# A Nanobody on a GYD-Domain Protein: A Study in Recognition

## The target and its site

The target is a GYD-domain superfamily protein from the TACK group of archaea, and the chain used here may be only one domain of it.

Target sequence: MYFVTLVKFRKKPSKEDFEEFDKLEKEFSKKGLKILQDLYTLGRYDNVMVIEAPDEKTVMSFLLRQSHVVATETLTAIPKEEARRLT

The binder is a nanobody, a single antibody domain that reads its target through three loops, CDR1, CDR2 and CDR3. Both chains are numbered sequentially as shown.

Starting binder sequence: QVQLVESGGGLVRPGGSLRLSCAASGSKFYRYDLGWYRQAPGKQRELVARIRTSGSTNYADSVKGRFTISRDNAKNAVYLQMNSLKPEDTAVYYCNADLSRLVREEYWGQGTQVTVSS

The predicted pose of the binder on its target:
């Protein structure tokens, strides 16, 4: 399944916060979570991720582990070709 | 970028064994599903074995029970243990690292020759 996560920082992330994000990514990769795109953005949001994962609970668990640093909005998504087949 | 280098190919008699290794350069090897593919002359490249980031595996029917794929994320390596080799296993074997079809981020090694003959 694919997800788009819109991120706002609650605080300026420290070096230690980035190291913890890397550790969590490594941990959740064993559960099938893959970060396909990871972009820092200008404007309303600070970061946007495209995530592939088995289910929404895996994504939620990943994001909840970071909730003291980030506030998130997560969209479920499908590729364009899959969307075309929905009529 | 990820660069993949295969090793361990060679000439072996039927019934013999080989262990292929693929070393990756670059970071975050744990992000990728890894695989071994092979291509014999005049044939299409085919999947031999795959190991996902979760550790789950998949094998071509022709190699089940004879070949074992494994990964070592600490060493940035993937392996193929090939036992009970047959002449039909003769091919160039390619290492593959695949993030996702969605973003089409995939890397291939240059290949290593495996020849099984008397």
């Amino acid at each position: 399944m694919y997800f788009v996560t819109l991120v706002k920082f609650r605080k300026k992330p420290s070096k230690e916060d980035f190291e913890e994000f890397d550790k969590l990514e490594k941990e959740f990769s064993k559960k099938g979570l893959k970060i396909l795109q990871d972009l820092y953005t200008l404007g309303r949001y600070d970061n946007v991720m495209v995530i592939e994962a088995p289910d929404e609970k895996t994504v939620m668990s990943f994001l909840l582990r970071q909730s003291h640093v980030v506030a998130t909005e997560t969209l479920t998504a499908i590729p364009k070709e899959e969307a075309r087949r929905l009529t | 970028q990820v660069q993949l280098v295969e090793s361990g190919g060679g000439l072996v008699r039927p019934g013999g064994s080989l262990r292929l290794s693929c070393a990756a350069s670059g970071s975050k090897f744990y992000r990728y599903d890894l695989g071994w593919y092979r291509q014999a002359p005049g044939k299409q490249r085919e999947l031999v074995a795959r190991i996902r980031t979760s550790g789950s595996t998949n094998y071509a029917d022709s190699v089940k029970g004879r070949f074992t794929i494994s990964r070592d994320n600490a060493k940035n390596a993937v392996y193929l243990q090939m036992n009970s080799l047959k002449p039909e296993d003769t091919a160039v074997y390619y290492c593959n690292a695949d993030l996702s079809r969605l973003v089409r981020e995939e890397y291939w090694g240059q290949g290593t020759q495996v020849t099984v003959s008397s």

The site runs along the end of a target helix (E25, K26, S29, K30, K31), through a short loop (G32, L33) and into a strand (K34, I35, L36, Q37). Y2, V50, E52 and P79 lie alongside. It therefore offers charges of both signs, exposed backbone and a greasy patch centered on L36.

In the starting model, CDR1 handles the charges: binder K28 pairs with target D22, R31 with E25, and D33 with K34, while Y30 lies over E25 and K26. In CDR2, the side chain of T53 hydrogen-bonds to the backbone of S29. In CDR3, L99 and L102 pack on L36, L102 also meets Y2 and P79, and S100 hydrogen-bonds to E52. The backbone of L99 bonds to K34.

Structures and outcomes alike are computed; nothing here has been tested at the bench. Each variant is compared with the baseline, the best design so far.

## Charges in CDR1 and the tip of CDR3

The first variant combines three swaps, R31N, D33G and L99Y. In the baseline, R31 and D33 form salt bridges with target E25 and K34, and L99 packs on L36 while its backbone bonds to K34. When R31N, D33G and L99Y are modeled together, the complex with the target is predicted to be strongly destabilized. The model places none of the three new residues with confidence. A likely factor is lost charge, since neither asparagine nor glycine can form a salt bridge, but the swaps came together and their shares can't be separated. The baseline stays as it was.

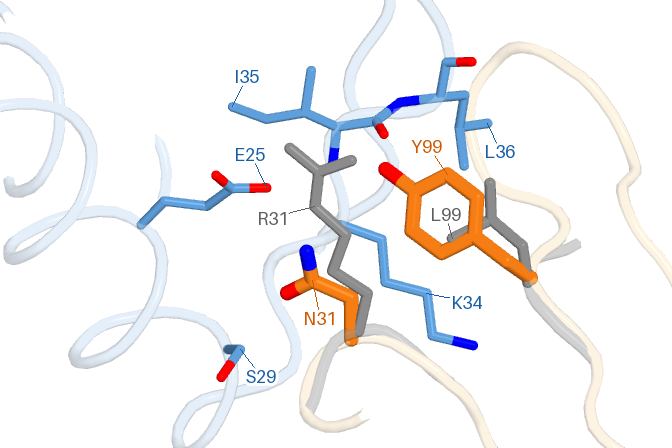
R31N and L99Y laid onto the baseline's pose, near target E25, S29, K34, I35 and L36; old side chains are gray, new ones orange and target residues blue. Throughout, dashed lines are the polar contacts of just the one model drawn; the description keeps to bonds found in a majority of the models.

## CDR2 at the end of the helix

The next variant is a single swap, T53N. T53 makes one hydrogen bond, from its side chain to the backbone of target S29. If T53N is engineered into this binder, the target is predicted to find it a tighter partner. N53 keeps that bond and adds others, to the backbone of L33 and to S29 itself, and it also packs on K34. Nearby, the backbone of Y30 gains a hydrogen bond to S29. The probable reason is that asparagine's amide offers more hydrogen-bonding capacity than threonine's single hydroxyl. T53N is carried forward into the baseline.

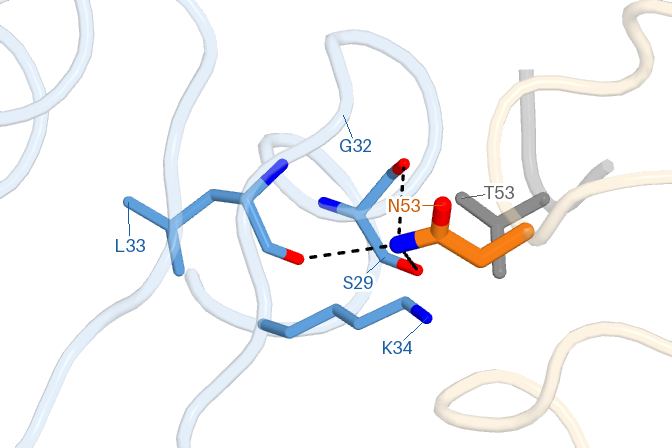
T53N beside target S29, G32, L33 and K34.

## CDR3 against the strand

R104P changes a CDR3 residue that has no steady contact with the target. It is expected to weaken binding greatly. P104 touches nothing on the target either, but S100 loses its hydrogen bond to E52. Proline restricts the backbone, so the swap may disturb the loop that positions S100; this is an inference from one lost contact. The baseline is unchanged.

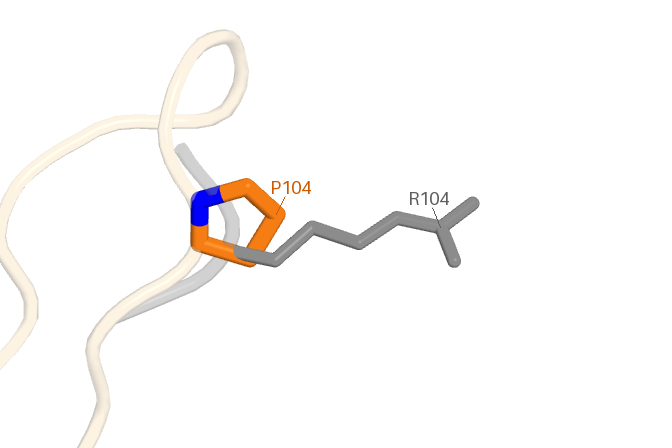
R104P in CDR3, with no target residue close enough to be drawn.

S100E alters the neighboring contact directly. S100 packs on target L36 and hydrogen-bonds to E52. S100E is likely a severe setback, by the model's reckoning. No reliable placement emerges for E100. The simplest explanation is charge: a glutamate here would sit near the target's own acidic E52, and like charges repel. The swap is not kept.

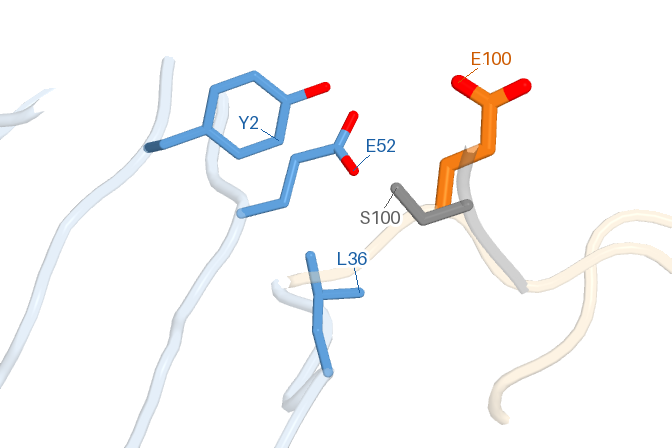
S100E laid onto the baseline's pose, near target Y2, L36 and E52.

## CDR1 over the helix

R31T takes up one of the earlier positions on its own. R31 forms a salt bridge with target E25. The R31T variant's engagement with the target likely fades, and by a wide margin. The model gives no dependable position for T31. Threonine carries no charge, so in this setting the salt bridge has no direct replacement. R31 remains in the baseline.

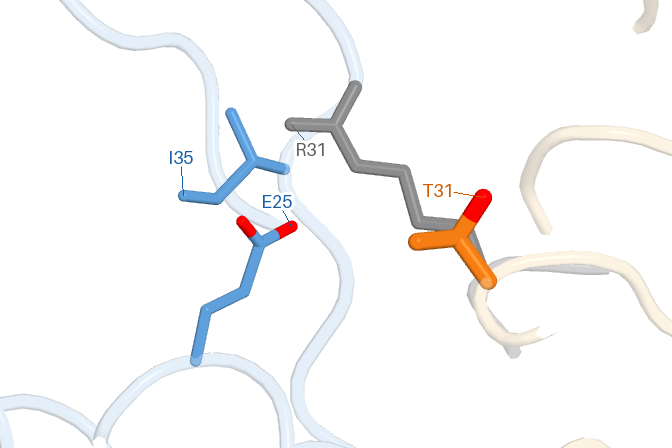
R31T laid onto the baseline's pose, near target E25 and I35.

The following variant touches all three loops with Y30H, N53D and D98N. Y30 now hydrogen-bonds to target E25, packs on E25 and K26, and bonds to S29 through its backbone. N53 holds the network around S29, L33 and K34, and D98 makes only a slight contact with K34. Swap in Y30H, N53D and D98N, and the binder is predicted to end up much weaker. None of the new side chains is placed confidently. Histidine's smaller ring may cover less of the helix than tyrosine's, but no single swap can be blamed. The baseline stands.

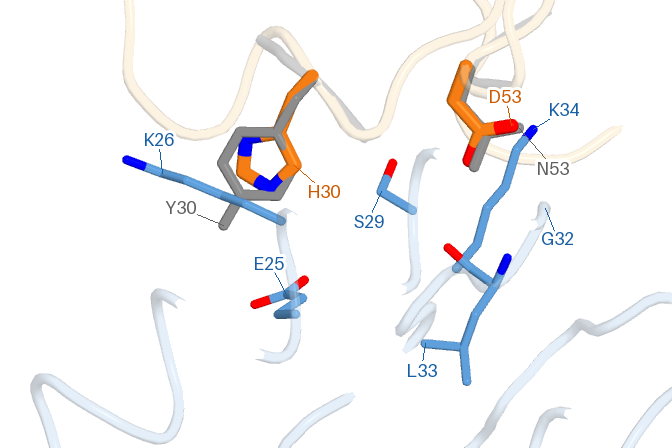
Y30H and N53D laid onto the baseline's pose, near target E25, K26, S29, G32, L33 and K34.

K28R, Y30T and S54A are tried together next. K28 pairs with target D22, Y30 covers E25 and K26, and S54 lightly meets S29, K30 and G32. When K28R, Y30T and S54A are modeled as a set, the complex is predicted to be strongly destabilized. Again, the new residues have no trustworthy placement. K28R preserves the positive charge, whereas Y30T removes an aromatic ring; that loss is a plausible contributor, though the set doesn't isolate it. None of the three is kept.

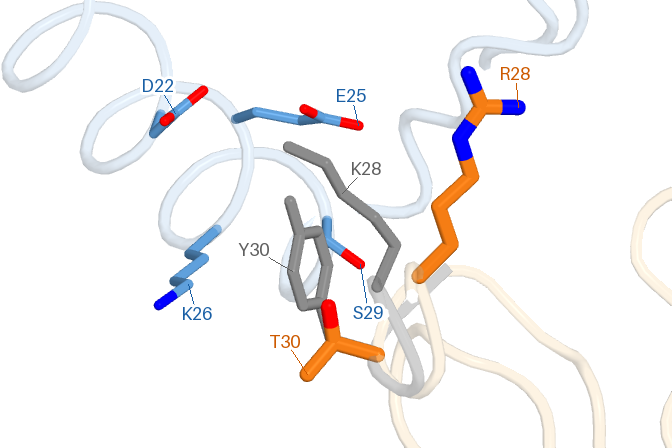
K28R and Y30T laid onto the baseline's pose, near target D22, E25, K26 and S29.

Y30N tests that position alone, replacing the ring that lies over target E25 and K26. If Y30N is engineered into this binder, the target is predicted to find it a far looser partner. N30 can't be placed with confidence. Asparagine is polar, but it lacks the broad aromatic face of tyrosine, which probably matters here. Y30 stays.

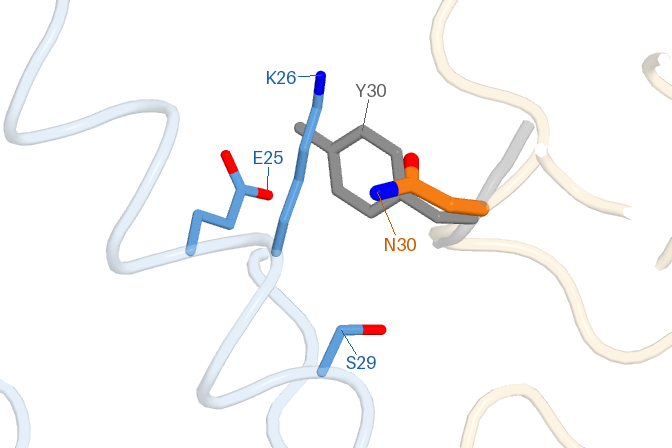
Y30N laid onto the baseline's pose, near target E25, K26 and S29.

## The L36 patch and the CDR2 edge

The next variant joins S54D in CDR2 to S100G and V103F in CDR3. S54 makes light contact with target S29, K30 and G32; S100 packs on L36 and bonds to E52; V103 lightly meets L36 and Q37. Together, S54D, S100G and V103F are expected to weaken binding, though less drastically than many swaps here. D54 keeps the same light contacts, and F103 packs on L36, Q37 and V50. K28 pairs with E25, R31 with D38, and L99 packs on K34. Against these gains, G100 has no steady contact and N53 loses its bond to the S29 backbone. Glycine has no side chain with which to bond E52, which may be part of the cost. The baseline is retained.

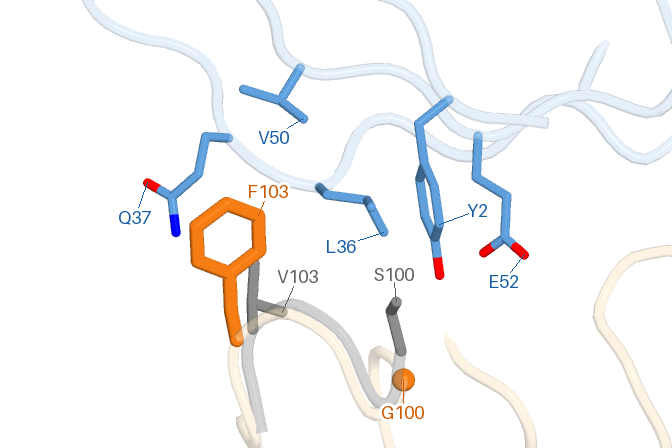
S100G and V103F near target Y2, L36, Q37, V50 and E52.

N53I, S54Y and R104N form another three-part variant. N53 bonds to target S29 and L33 and packs on K34, S54 touches the same region lightly, and R104 has no steady contact. The combination is likely a major setback, according to the model. It yields no confident position for any of the three. Isoleucine's side chain can't hydrogen-bond, so the N53 network would be lost; how much the other two swaps add is unknown. The baseline doesn't change.

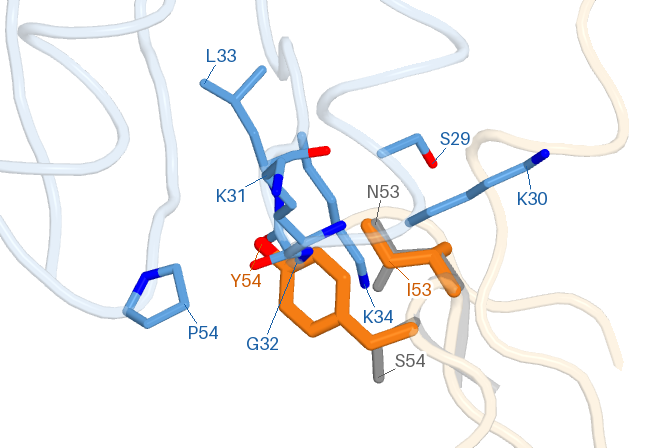
N53I and S54Y laid onto the baseline's pose, near target S29, K30, K31, G32, L33, K34 and P54.

## Position 30 and its neighbors

Y30R puts a long, positively charged side chain where the tyrosine covers target E25 and K26. The Y30R variant's predicted engagement with the target fades sharply. R30 has no confident placement. An arginine might have been drawn to E25, but it would also sit near the like-charged K26, and it gives up the aromatic ring. Y30 remains in place.

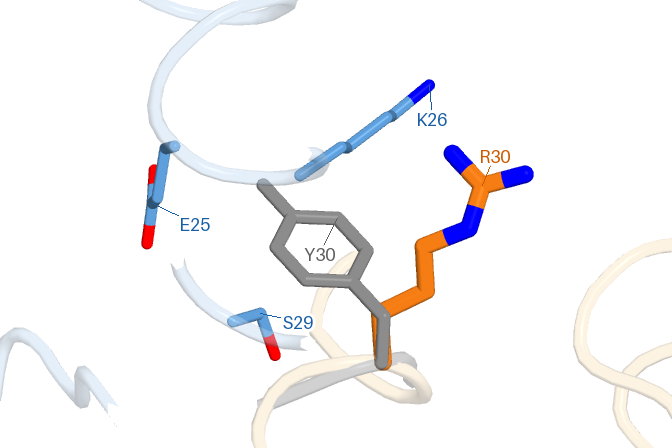
Y30R laid onto the baseline's pose, near target E25, K26 and S29.

Y30W, R31T and S54N are then combined. The outgoing Y30 packs on target E25 and K26 and bonds to E25 and S29, R31 pairs with E25, and S54 makes only light contacts. Swap in Y30W, R31T and S54N, and the binder is predicted to end up far stronger. W30 packs on E25, K26 and S29 and keeps the backbone bond to S29, though the side-chain bond to E25 is gone. T31 lightly meets S29 and K34, while N54 adds a light contact with K31. K28 moves its salt bridge from D22 to E25, and L99 now packs on K34 too. Tryptophan's larger aromatic surface may account for some of the gain. R31T alone was strongly unfavorable, so its acceptance here appears to depend on its companions. All three swaps join the baseline.

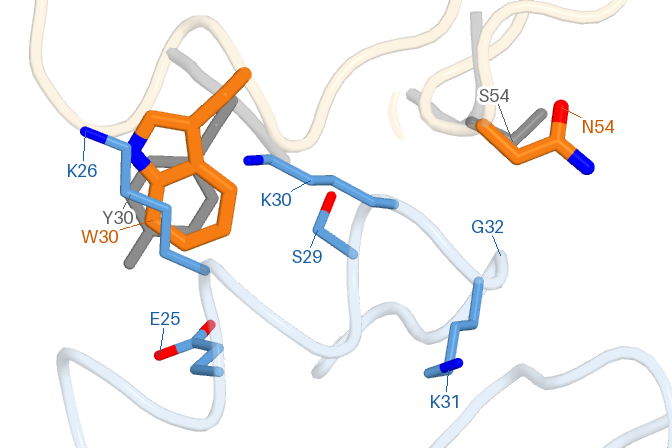
Y30W and S54N near target E25, K26, S29, K30, K31 and G32.

## The acidic residue of CDR3

D98Y replaces an aspartate that makes only a slight contact with target K34. When D98Y is modeled, the complex is predicted to be strongly destabilized. Y98 is not confidently placed. The swap removes a negative charge near a lysine, which may contribute, but so slight a contact doesn't fully explain so large an effect. D98 stays.

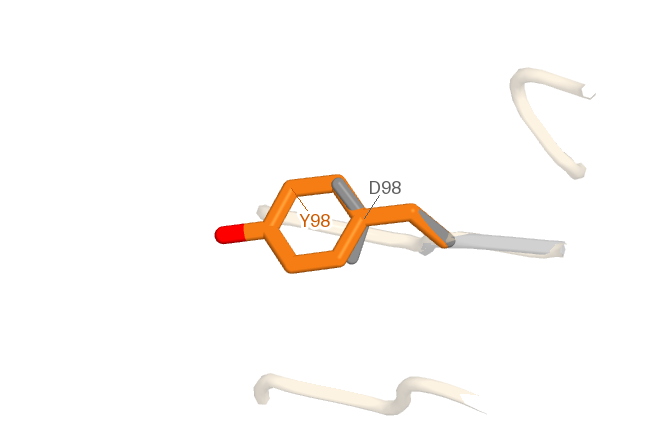
D98Y laid onto the baseline's pose, with no target residue close enough to be drawn.

## The helix contacts once more

W30Q removes the tryptophan that packs on target E25, K26 and S29. If W30Q is engineered into this binder, the target is predicted to find it a much looser partner. Q30 has no confident placement. Glutamine is polar and flexible but has no aromatic surface, the likeliest reason for the loss. W30 is retained.

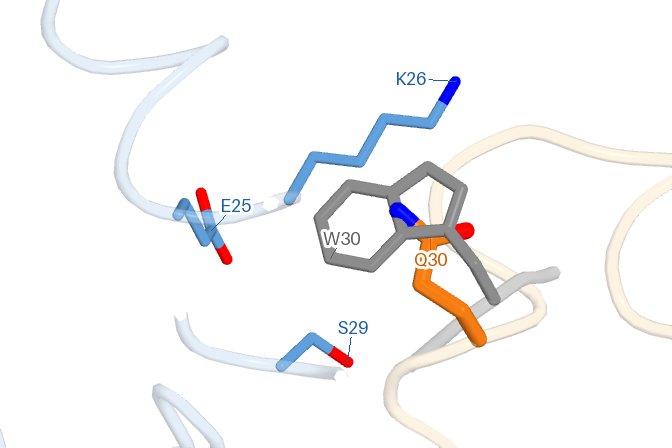
W30Q near target E25, K26 and S29.

K28H changes the lysine now paired with target E25. It is expected to weaken binding severely. H28 is not reliably positioned. Histidine is shorter than lysine and mostly uncharged at neutral pH, so it is probably a poorer partner for a glutamate. K28 stays.

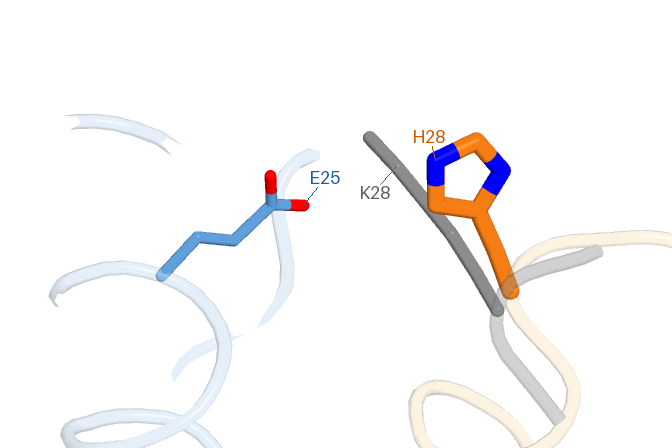
K28H laid onto the baseline's pose, near target E25.

W30Y, N53T and E105K are tried together. W30 covers the helix and bonds to S29 through its backbone, N53 bonds to S29 and L33 and packs on G32 and K34, and E105 has no steady contact. The trio is likely a serious setback, the model suggests. Y30 still packs on E25, K26 and S29 but loses its backbone bond; T53 keeps only the bond to the S29 backbone; K105 lightly meets L36; and K28 now packs on E25. Threonine's smaller bonding capacity fits the thinner network at 53, although the three effects can't be separated. The baseline is unchanged.

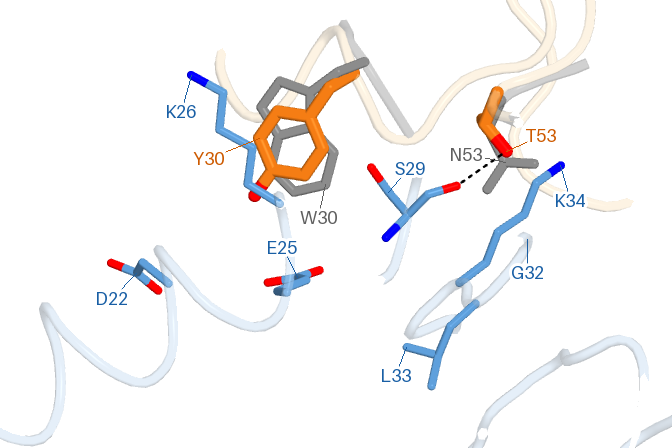
W30Y and N53T near target D22, E25, K26, S29, G32, L33 and K34.

## The finished interface

The best design overall carries four changes from the start: Y30W, R31T, T53N and S54N. It is predicted to bind far more strongly than the starting nanobody, with a confidently modeled interface.

Final binder sequence: QVQLVESGGGLVRPGGSLRLSCAASGSKFWTYDLGWYRQAPGKQRELVARIRNNGSTNYADSVKGRFTISRDNAKNAVYLQMNSLKPEDTAVYYCNADLSRLVREEYWGQGTQVTVSS

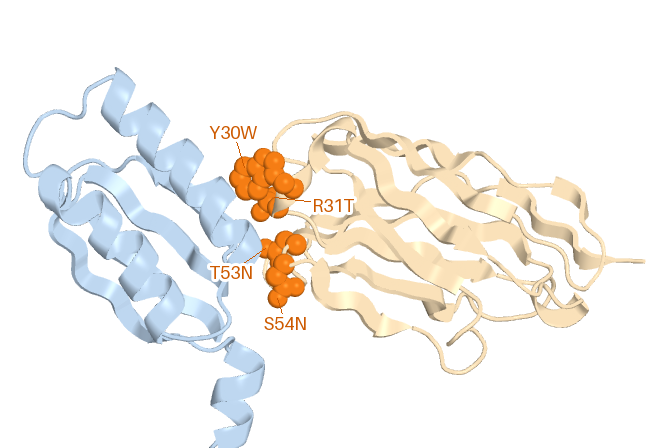
The whole final complex, with the target in pale blue, the binder in pale orange, and the side chains that differ from the start as orange spheres.

## What this target wants from a binder

Over the helix, the predictions favor a large aromatic at position 30. Asparagine, arginine and glutamine each fare badly there as single swaps, and tryptophan appears in the best design, though its advantage over tyrosine was never isolated. Position 28 favors lysine, which can pair with target E25; histidine is a poor substitute. Position 31 depends on context: threonine is unfavorable alone but accepted alongside Y30W and S54N.

In CDR2, position 53 wants a compact side chain rich in hydrogen-bonding capacity, and asparagine serves S29 and L33 better than threonine. Aspartate and isoleucine appear only in unfavorable combinations, so the case against them is weaker. Position 54 makes light contacts, and the value of asparagine there is unproven.

In CDR3, L99 and L102 supply the greasy surface for L36, and S100 suits the spot beside E52. An acid at 100 is best avoided, and glycine looks doubtful. D98 is worth keeping, as is R104 in preference to proline, even though neither makes a strong contact. D33, the partner of K34, was changed only within a group, so keeping it is prudent rather than proven.

The broader lesson is to match each part of the site in kind: aromatic surface and a positive charge for the helix, hydrogen bonds for the S29–L33 turn, and greasy side chains with a small polar neighbor for the strand.